Biochemist: The target is a winged helix-turn-helix domain-containing protein from Methanobrevibacter: MLFDIPLCTIIEDEEISDEELEKLLDELEDLTDEKQDMEIISLLSRSKKRLEVLESLKNENKIPSVISKDINDSSHHISKYLKTLKESGLVVCLNENDKRYRYYSITPKGTKYLNIVKNKK

The starting nanobody, numbered sequentially along its chain, is: QVQLQESGGGLVQPGGSLRLSCAASGSSFKDMLMGWYRQAPGKQREQVATINWNGNAYYADSVKGRFTISRDNAKNTVYLQMNSLKPEDTAVYYCNALDQGSGSIAYESWGQGTQVTVSS

Folding the sequences together gives this model.
Amino acid sequence: MLFDIPLCTIIEDEEISDEELEKLLDELEDLTDEKQDMEIISLLSRSKKRLEVLESLKNENKIPSVISKDINDSSHHISKYLKTLKESGLVVCLNENDKRYRYYSITPKGTKYLNIVKNKK
Amino acid sequence: QVQLQESGGGLVQPGGSLRLSCAASGSSFKDMLMGWYRQAPGKQREQVATINWNGNAYYADSVKGRFTISRDNAKNTVYLQMNSLKPEDTAVYYCNALDQGSGSIAYESWGQGTQVTVSS
């Protein structure tokens, strides 16, 4: 929740330059990033299948039917896993506007968390 | 955030070629999903091509085999080589960057666009 960000006393009553305001907004983003990191680690730690999807995408882009074969699960389930992984920024779709075939790619963020969770197990 | 500046548009005859460039500034280019989109008058913006951080590319069916997207991470630039141009390729072409490489907040940036006109 963005309401969990510290109210910080930084200087709302003083002259804040545009540069200073942007720096404060960046610091607020860092705090929300730590919270998001914990949520992503929790998601992946609770879901072996989502980890397997990320691992299937580690070295190449794939459509859901190929991922389905890689992890031996239905295409319906794969689409569900991909939706939540995409909402978390761990995968992207390369061709959102193509309604026939959608290629997915693991993001640098997805690679980071895949490695974190795998190394803790 | 990243700032994007397109160049290379212009007027060309059917069958001709153009190369679009998109220079990125202000952040970590190598971790971005880069893309080219286009919008003809009265139509919705459509995806033309995307290229990820590993150089893997996607192309819309209408341009596949004629257009090539590429990136040069040393120059923070993405290119679109457009060959065998057709009148239906006439549009404003936009560069797009999606930054998901750091933090929990993704940033999407768009260029101002460059006009490509294919006409005899």
């Amino acid at each position: 929740m963005l309401f969990d960000i510290p109210l910080c006393t930084i200087i709302e009553d003083e002259e804040i330059s545009d540069e200073e305001l942007e720096k404060l907004l960046d610091e607020l983003e860092d705090l929300t990033d730590e919270k998001q990191d914990m949520e992503i680690i929790s998601l992946l730690s609770r879901s072996k299948k989502r980890l397997e999807v990320l691992e299937s995408l580690k070295n190449e882009n794939k459509i859901p039917s190929v991922i389905s074969k890689d992890i031996n699960d239905s295409s319906h389930h794969i689409s569900k896993y991909l939706k939540t992984l995409k909402e978390s920024g761990l995968v992207v779709c390369l061709n959102e506007n193509d309604k026939r075939y959608r290629y997915y790619s693991i993001t640098p963020k997805g690679t980071k968390y895949l490695n974190i969770v795998k190394n803790k197990k | 955030q990243v700032q994007l500046q397109e160049s290379g548009g212009g007027l060309v005859q059917p069958g001709g070629s153009l190369r679009l460039s998109c220079a990125a500034s202000g952040s970590s280019f190598k971790d971005m999903l880069m893309g080219w989109y286009r919008q003809a008058p009265g139509k919705q913006r459509e995806q033309v091509a995307t290229i990820n951080w590993n150089g893997n590319a996607y192309y819309a069916d209408s341009v596949k085999g004629r257009f090539t997207i590429s990136r040069d991470n040393a120059k923070n630039t993405v290119y679109l080589q457009m060959n065998s141009l057709k009148p239906e390729d006439t549009a404003v072409y936009y560069c797009n960057a999606l930054d998901q490489g750091s933090g929990s907040i993704a940033y999407e940036s768009w260029g101002q666009g460059t006009q490509v006109t294919v006409s005899s």

Structural biologist: Every structure and verdict on binding here is predicted rather than measured.

Biochemist: What does Leu98Arg do in the binder's CDR3?

Structural biologist: Leu98 only grazes target Val92. The mutant ranks far better and becomes the template, the design that further substitutions build on. Arg98 finds no lasting partner, the binder shifts, and its Tyr58 loses a hydrogen bond to target Asp98. These contacts don't explain the gain.

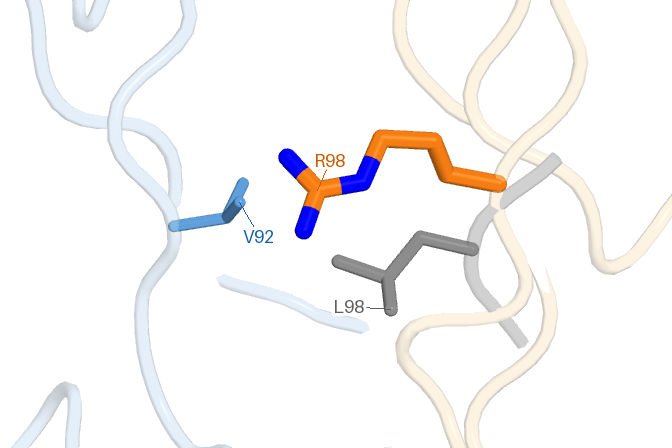
Leu98Arg beside target Val92, with the old side chain gray, the new one orange and the target blue. Throughout, dashed lines are the polar contacts of just the one model drawn; only those that persist from model to model count as bonds in the text.

Biochemist: What about Asn52Gln and Tyr58Glu in CDR2, with Gly101Leu and Ser104Trp in CDR3?

Structural biologist: Asn52 hydrogen-bonds to target Asn61 and Ser105, and Tyr58 lies against target Leu94, Asn95 and Tyr103. Gly101 brushes target Lys109, while Ser104 has no regular contact. This scores far below the template, with no reliable binding arrangement. Lengthening a hydrogen-bonded side chain or replacing a packed ring with a charge could be responsible.

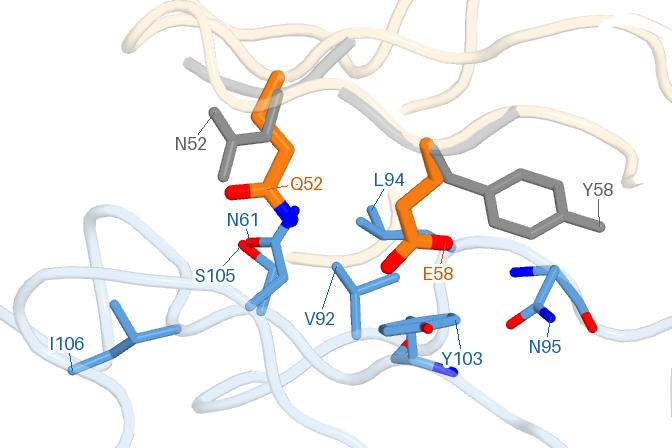
Tyr58Glu and Asn52Gln, overlaid on the template's pose, near target Asn61, Leu94, Asn95, Tyr103 and Ser105.

Biochemist: And Tyr58Lys with Ser104Asn?

Structural biologist: Again, Tyr58 covers the patch around target Leu94 and Ser104 is free. The mutant ranks far worse and cannot be placed confidently. With either charge at binder position 58 accompanying a large drop, I suspect the patch prefers a ring.

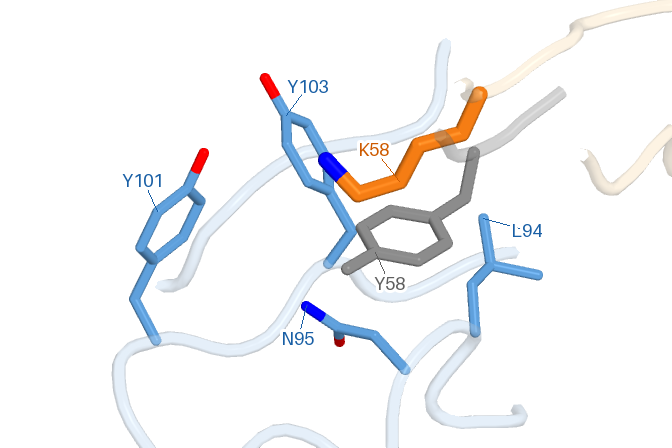
Tyr58Lys with target Leu94, Asn95, Tyr101 and Tyr103.

Biochemist: How do Asn54Gln and Tyr58Trp fare in CDR2?

Structural biologist: Asn54 just reaches target Lys58, and Tyr58 sits on that same patch. The pair scores above the template and is carried forward. Gln54 hydrogen-bonds to the backbone of target Lys58, while Trp58 keeps the tyrosine's partners. Glutamine's extra reach, tryptophan's broader ring, or both may help.

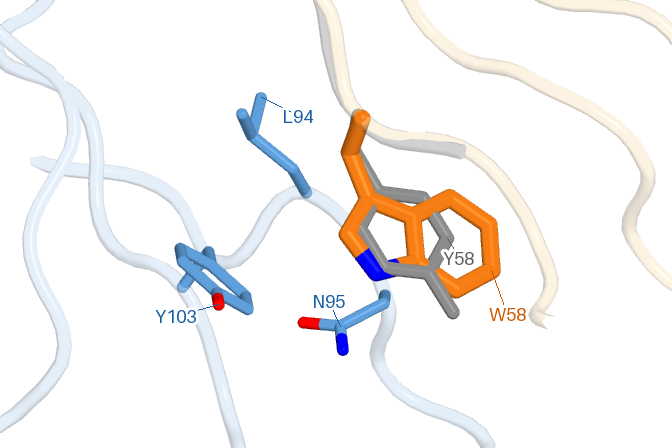
Tyr58Trp against target Leu94, Asn95 and Tyr103.

Biochemist: Suppose Asn56Asp in CDR2 joins Ser102Gln, Gly103Leu and Ser104Lys in CDR3?

Structural biologist: Asn56 hydrogen-bonds to the backbone of target Asn59; the CDR3 residues merely skim target Gln36, Glu87 and Lys109. The combination is predicted to destabilize the complex greatly. Asp56 loses that bond, and the bonds from binder Asn52 and Gln54 to target Asn61 and Lys58 go too. A new salt bridge from binder Arg98 to target Glu96 doesn't compensate. Aspartate lacks asparagine's side-chain donor, which may unsettle CDR2, though the CDR3 substitutions could contribute.

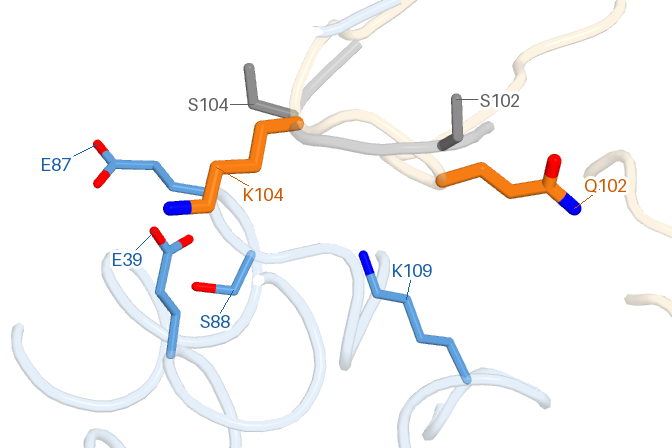
Ser102Gln and Ser104Lys with target Glu39, Glu87, Ser88 and Lys109.

Biochemist: What comes of Asp31Phe and Met32Val in CDR1, plus Ala57Pro in CDR2 and Ser104Pro?

Structural biologist: Neither CDR1 residue holds a contact in the template; Ala57 grazes target Asn61, and Ser104 target Glu87. This mutant ranks better and takes over as template. Val32 rests against target Val92, Pro57 stays marginal, and Phe31 and Pro104 have no settled partners.

Binder Trp53 trades target Val92 for Thr111 and bonds to the backbone of target Ile106. The backbone of binder Asn56 gains a bond to target Asn61, while binder Thr50 loses one to target Leu94. Added nonpolar packing and proline-stiffened loops are plausible causes, but no substitution can be credited alone.

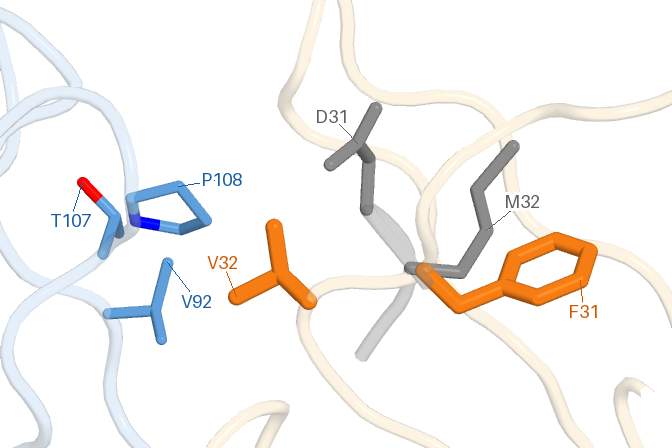
Met32Val and Asp31Phe with target Val92, Thr107 and Pro108.

Biochemist: What happens with Trp53His, Gln54Leu, Asn56Leu and Trp58Tyr, all in CDR2?

Structural biologist: Trp53, Gln54 and Asn56 bond to the target backbone at Ile106, Lys58 and Asn59 respectively, and Trp58 covers the target's Leu94 patch. The result falls far below the template. His53 and Tyr58 still pack, and hydrogen-bond to target Thr111 and Asn95, but the leucines cannot replace the amides' bonds. That loss and the smaller rings probably outweigh the new contacts.

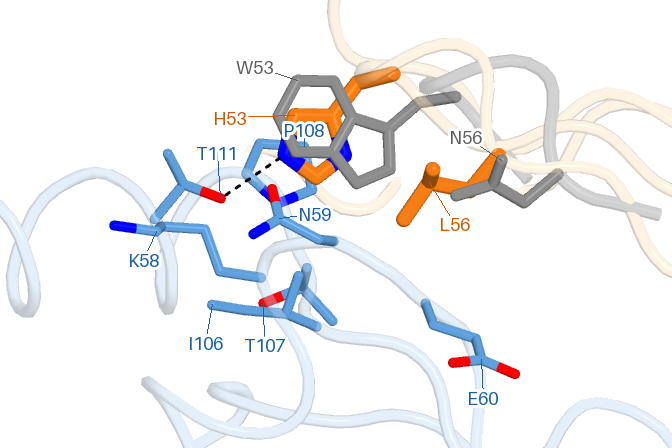
Trp53His and Asn56Leu near target Asn59, Glu60, Ile106, Pro108 and Thr111.

Biochemist: And Phe31Asp and Leu33Ile in CDR1, with Trp53Phe and, in CDR3, Tyr107Lys?

Structural biologist: Leu33 contacts target Val92 and Leu94, and Trp53 lies over target Thr107, Pro108 and Thr111. Binder Phe31 and Tyr107 have no consistent partners. The mutant ranks worse. Ile33 keeps its neighbours and Asp31 meets target Pro108, but Phe53 gives up the bond to target Ile106 and the packing against Thr111. Phenylalanine lacks tryptophan's ring NH, which may explain part of the drop.

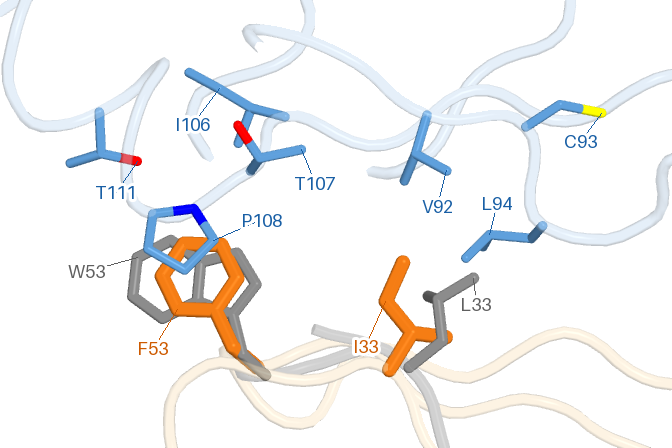
Trp53Phe and Leu33Ile with target Val92, Leu94, Ile106, Pro108 and Thr111.

Biochemist: How about Trp53Tyr with Asn56Gly?

Structural biologist: Trp53 bonds to target Ile106, and Asn56 to target Asn59 and Asn61. The pair is predicted to destabilize the complex severely. Tyr53 packs only against target Pro108, Gly56 makes just glancing contacts, and binder Gln54 loses its bond as well. Tyrosine's hydroxyl seems no substitute for the indole NH, and glycine has no side chain to offer.

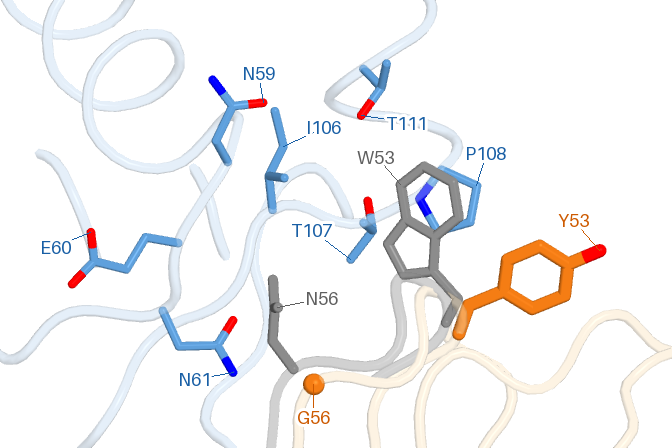
Trp53Tyr and Asn56Gly near target Asn59, Asn61, Ile106 and Pro108.

Biochemist: Where do Thr50Phe, Trp53Gln, Gln54Tyr and Trp58Gln land?

Structural biologist: Thr50, also in CDR2, sits against target Leu94; the tryptophans cover the patches at target Pro108 and Leu94, and Gln54 bonds to target Lys58. The mutant scores far below the template, without a trustworthy pose. Removing both large rings likely costs much packing, and Phe50 might crowd the interface.

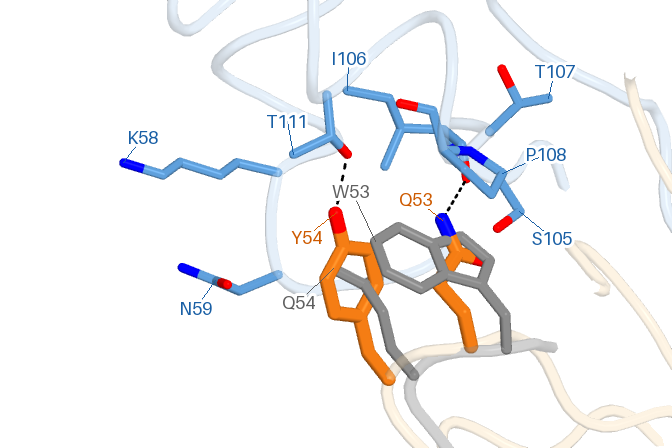
Trp53Gln and Gln54Tyr with target Lys58, Asn59, Ile106, Pro108 and Thr111.

Biochemist: What does Arg98Tyr do alone?

Structural biologist: Arg98 now lightly touches target Val92, Cys93 and Glu96. The ranking is about level, so the template keeps arginine. Tyr98 grazes target Val92, and binder Gln100 settles against target Gly89. Positive charge appears unnecessary here.

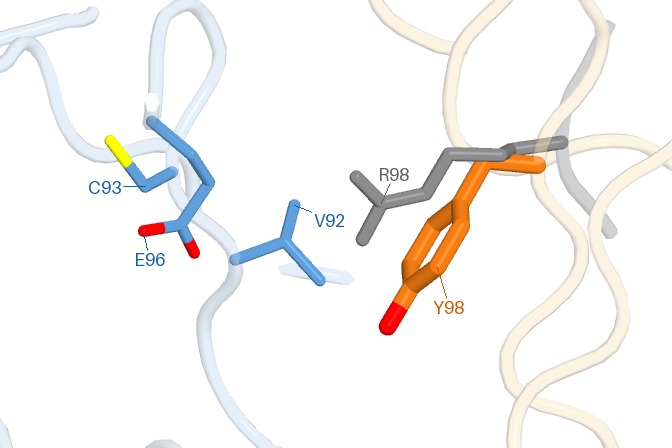
Arg98Tyr beside target Val92, Cys93 and Glu96.

Biochemist: And Arg98Met?

Structural biologist: It replaces the same loosely engaged arginine and scores about the same, leaving the template unchanged. Met98 brushes target Val92, and binder Thr50 regains its bond to target Leu94. Since such different side chains serve equally, the earlier gain may owe more to removing leucine than to adding arginine.

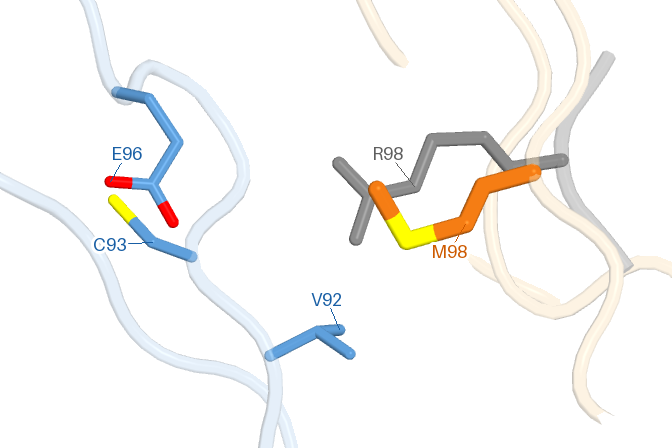
Arg98Met beside target Val92, Cys93 and Glu96.

Biochemist: What if Trp53His and Trp58Tyr come as a pair?

Structural biologist: Trp53 spans target Ile106 to Thr111, and Trp58 meets target Leu94, Asn95 and Tyr103. This ranks far worse. His53 retains only target Thr107 and Pro108, whereas Tyr58 keeps its partners and adds a bond to target Asp98. Binder Thr50 and Asn56 also lose contacts. Shrinking both rings is thus enough for a large drop even with the amides present, and the contacts point more toward position 53.

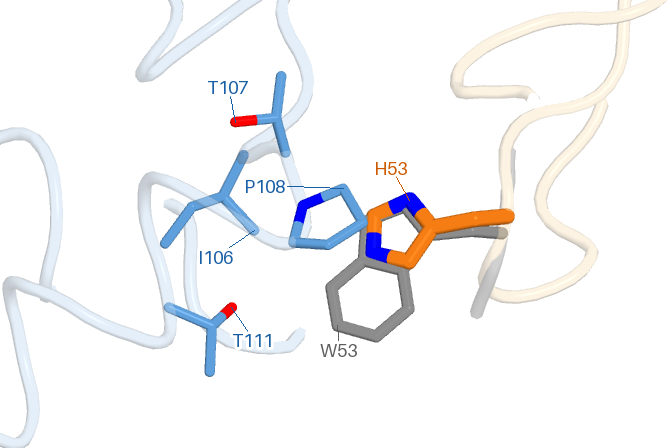
Trp53His with target Ile106, Thr107, Pro108 and Thr111.

Biochemist: How does Trp58Tyr do with Arg98Leu?

Structural biologist: Trp58 covers the target's Leu94 patch, and Arg98 skirts target Val92. Restoring these starting residues scores below the template. Tyr58 holds the same patch and Leu98 presses against target Val92, but binder Thr50 comes off target Leu94. That fits a preference for the larger ring, a penalty for leucine, or both.

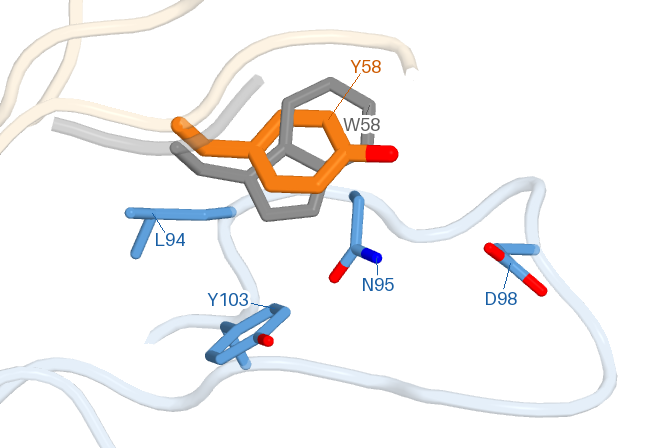
Trp58Tyr with target Leu94, Asn95, Asp98 and Tyr103.

Biochemist: What about Asn56Phe with Pro57Thr?

Structural biologist: Asn56 bonds to target Asn59 and Asn61, while Pro57 skims target Asn61 and Leu94. The mutant is predicted to destabilize the complex. Phe56 lies along target Asn59, Glu60 and Asn61 without those bonds, and Thr57 remains peripheral. This polar loop probably suits an amide better than a ring, though losing proline's rigidity may also matter.

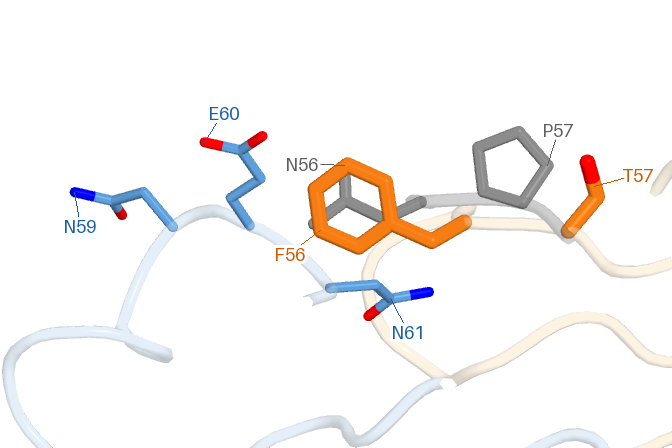
Asn56Phe and Pro57Thr beside target Asn59, Glu60 and Asn61.

Biochemist: Which design comes out best overall?

Structural biologist: The template carrying Asp31Phe, Met32Val, Asn54Gln, Ala57Pro, Tyr58Trp, Leu98Arg and Ser104Pro. It ranks far better than the start and has a confidently predicted interface: QVQLQESGGGLVQPGGSLRLSCAASGSSFKFVLMGWYRQAPGKQREQVATINWQGNPWYADSVKGRFTISRDNAKNTVYLQMNSLKPEDTAVYYCNARDQGSGPIAYESWGQGTQVTVSS

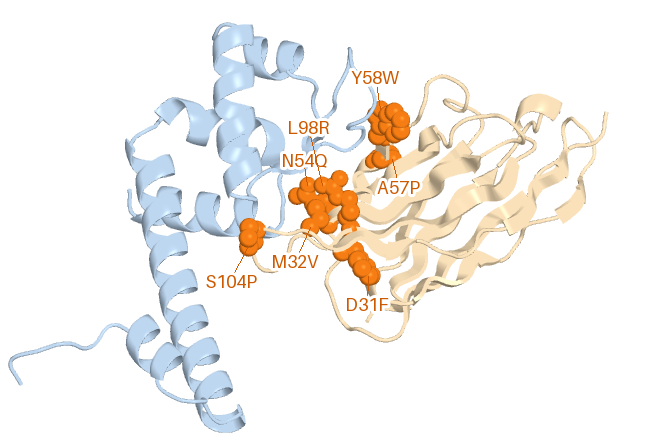
The final complex, with the target pale blue, the binder pale orange and side chains that differ from the start as orange spheres.

Biochemist: So what does this target want from a binder?

Structural biologist: The predictions favor an interface led by CDR2. They prefer tryptophan at binder position 53, covering target Thr107, Pro108 and Thr111 while bonding to the Ile106 backbone, and a large aromatic at 58 over target Leu94, Asn95 and Tyr103. Neutral amides at binder positions 52, 54 and 56 supply hydrogen bonds to target Ser105 and the stretch from Lys58 to Asn61.

Binder Val32, Leu33 and Thr50 add compact packing around target Val92 and Leu94, and the binder's framework Gln47 bonds to that leucine's backbone. Binder position 98 accepts arginine, tyrosine or methionine, with leucine disfavored.

The predictions argue against smaller residues at binder position 53, charged or nonaromatic ones at 58, and replacing the CDR2 amides. Only position 98 is varied alone, so the other preferences are inferred from combined substitutions and modelled contacts.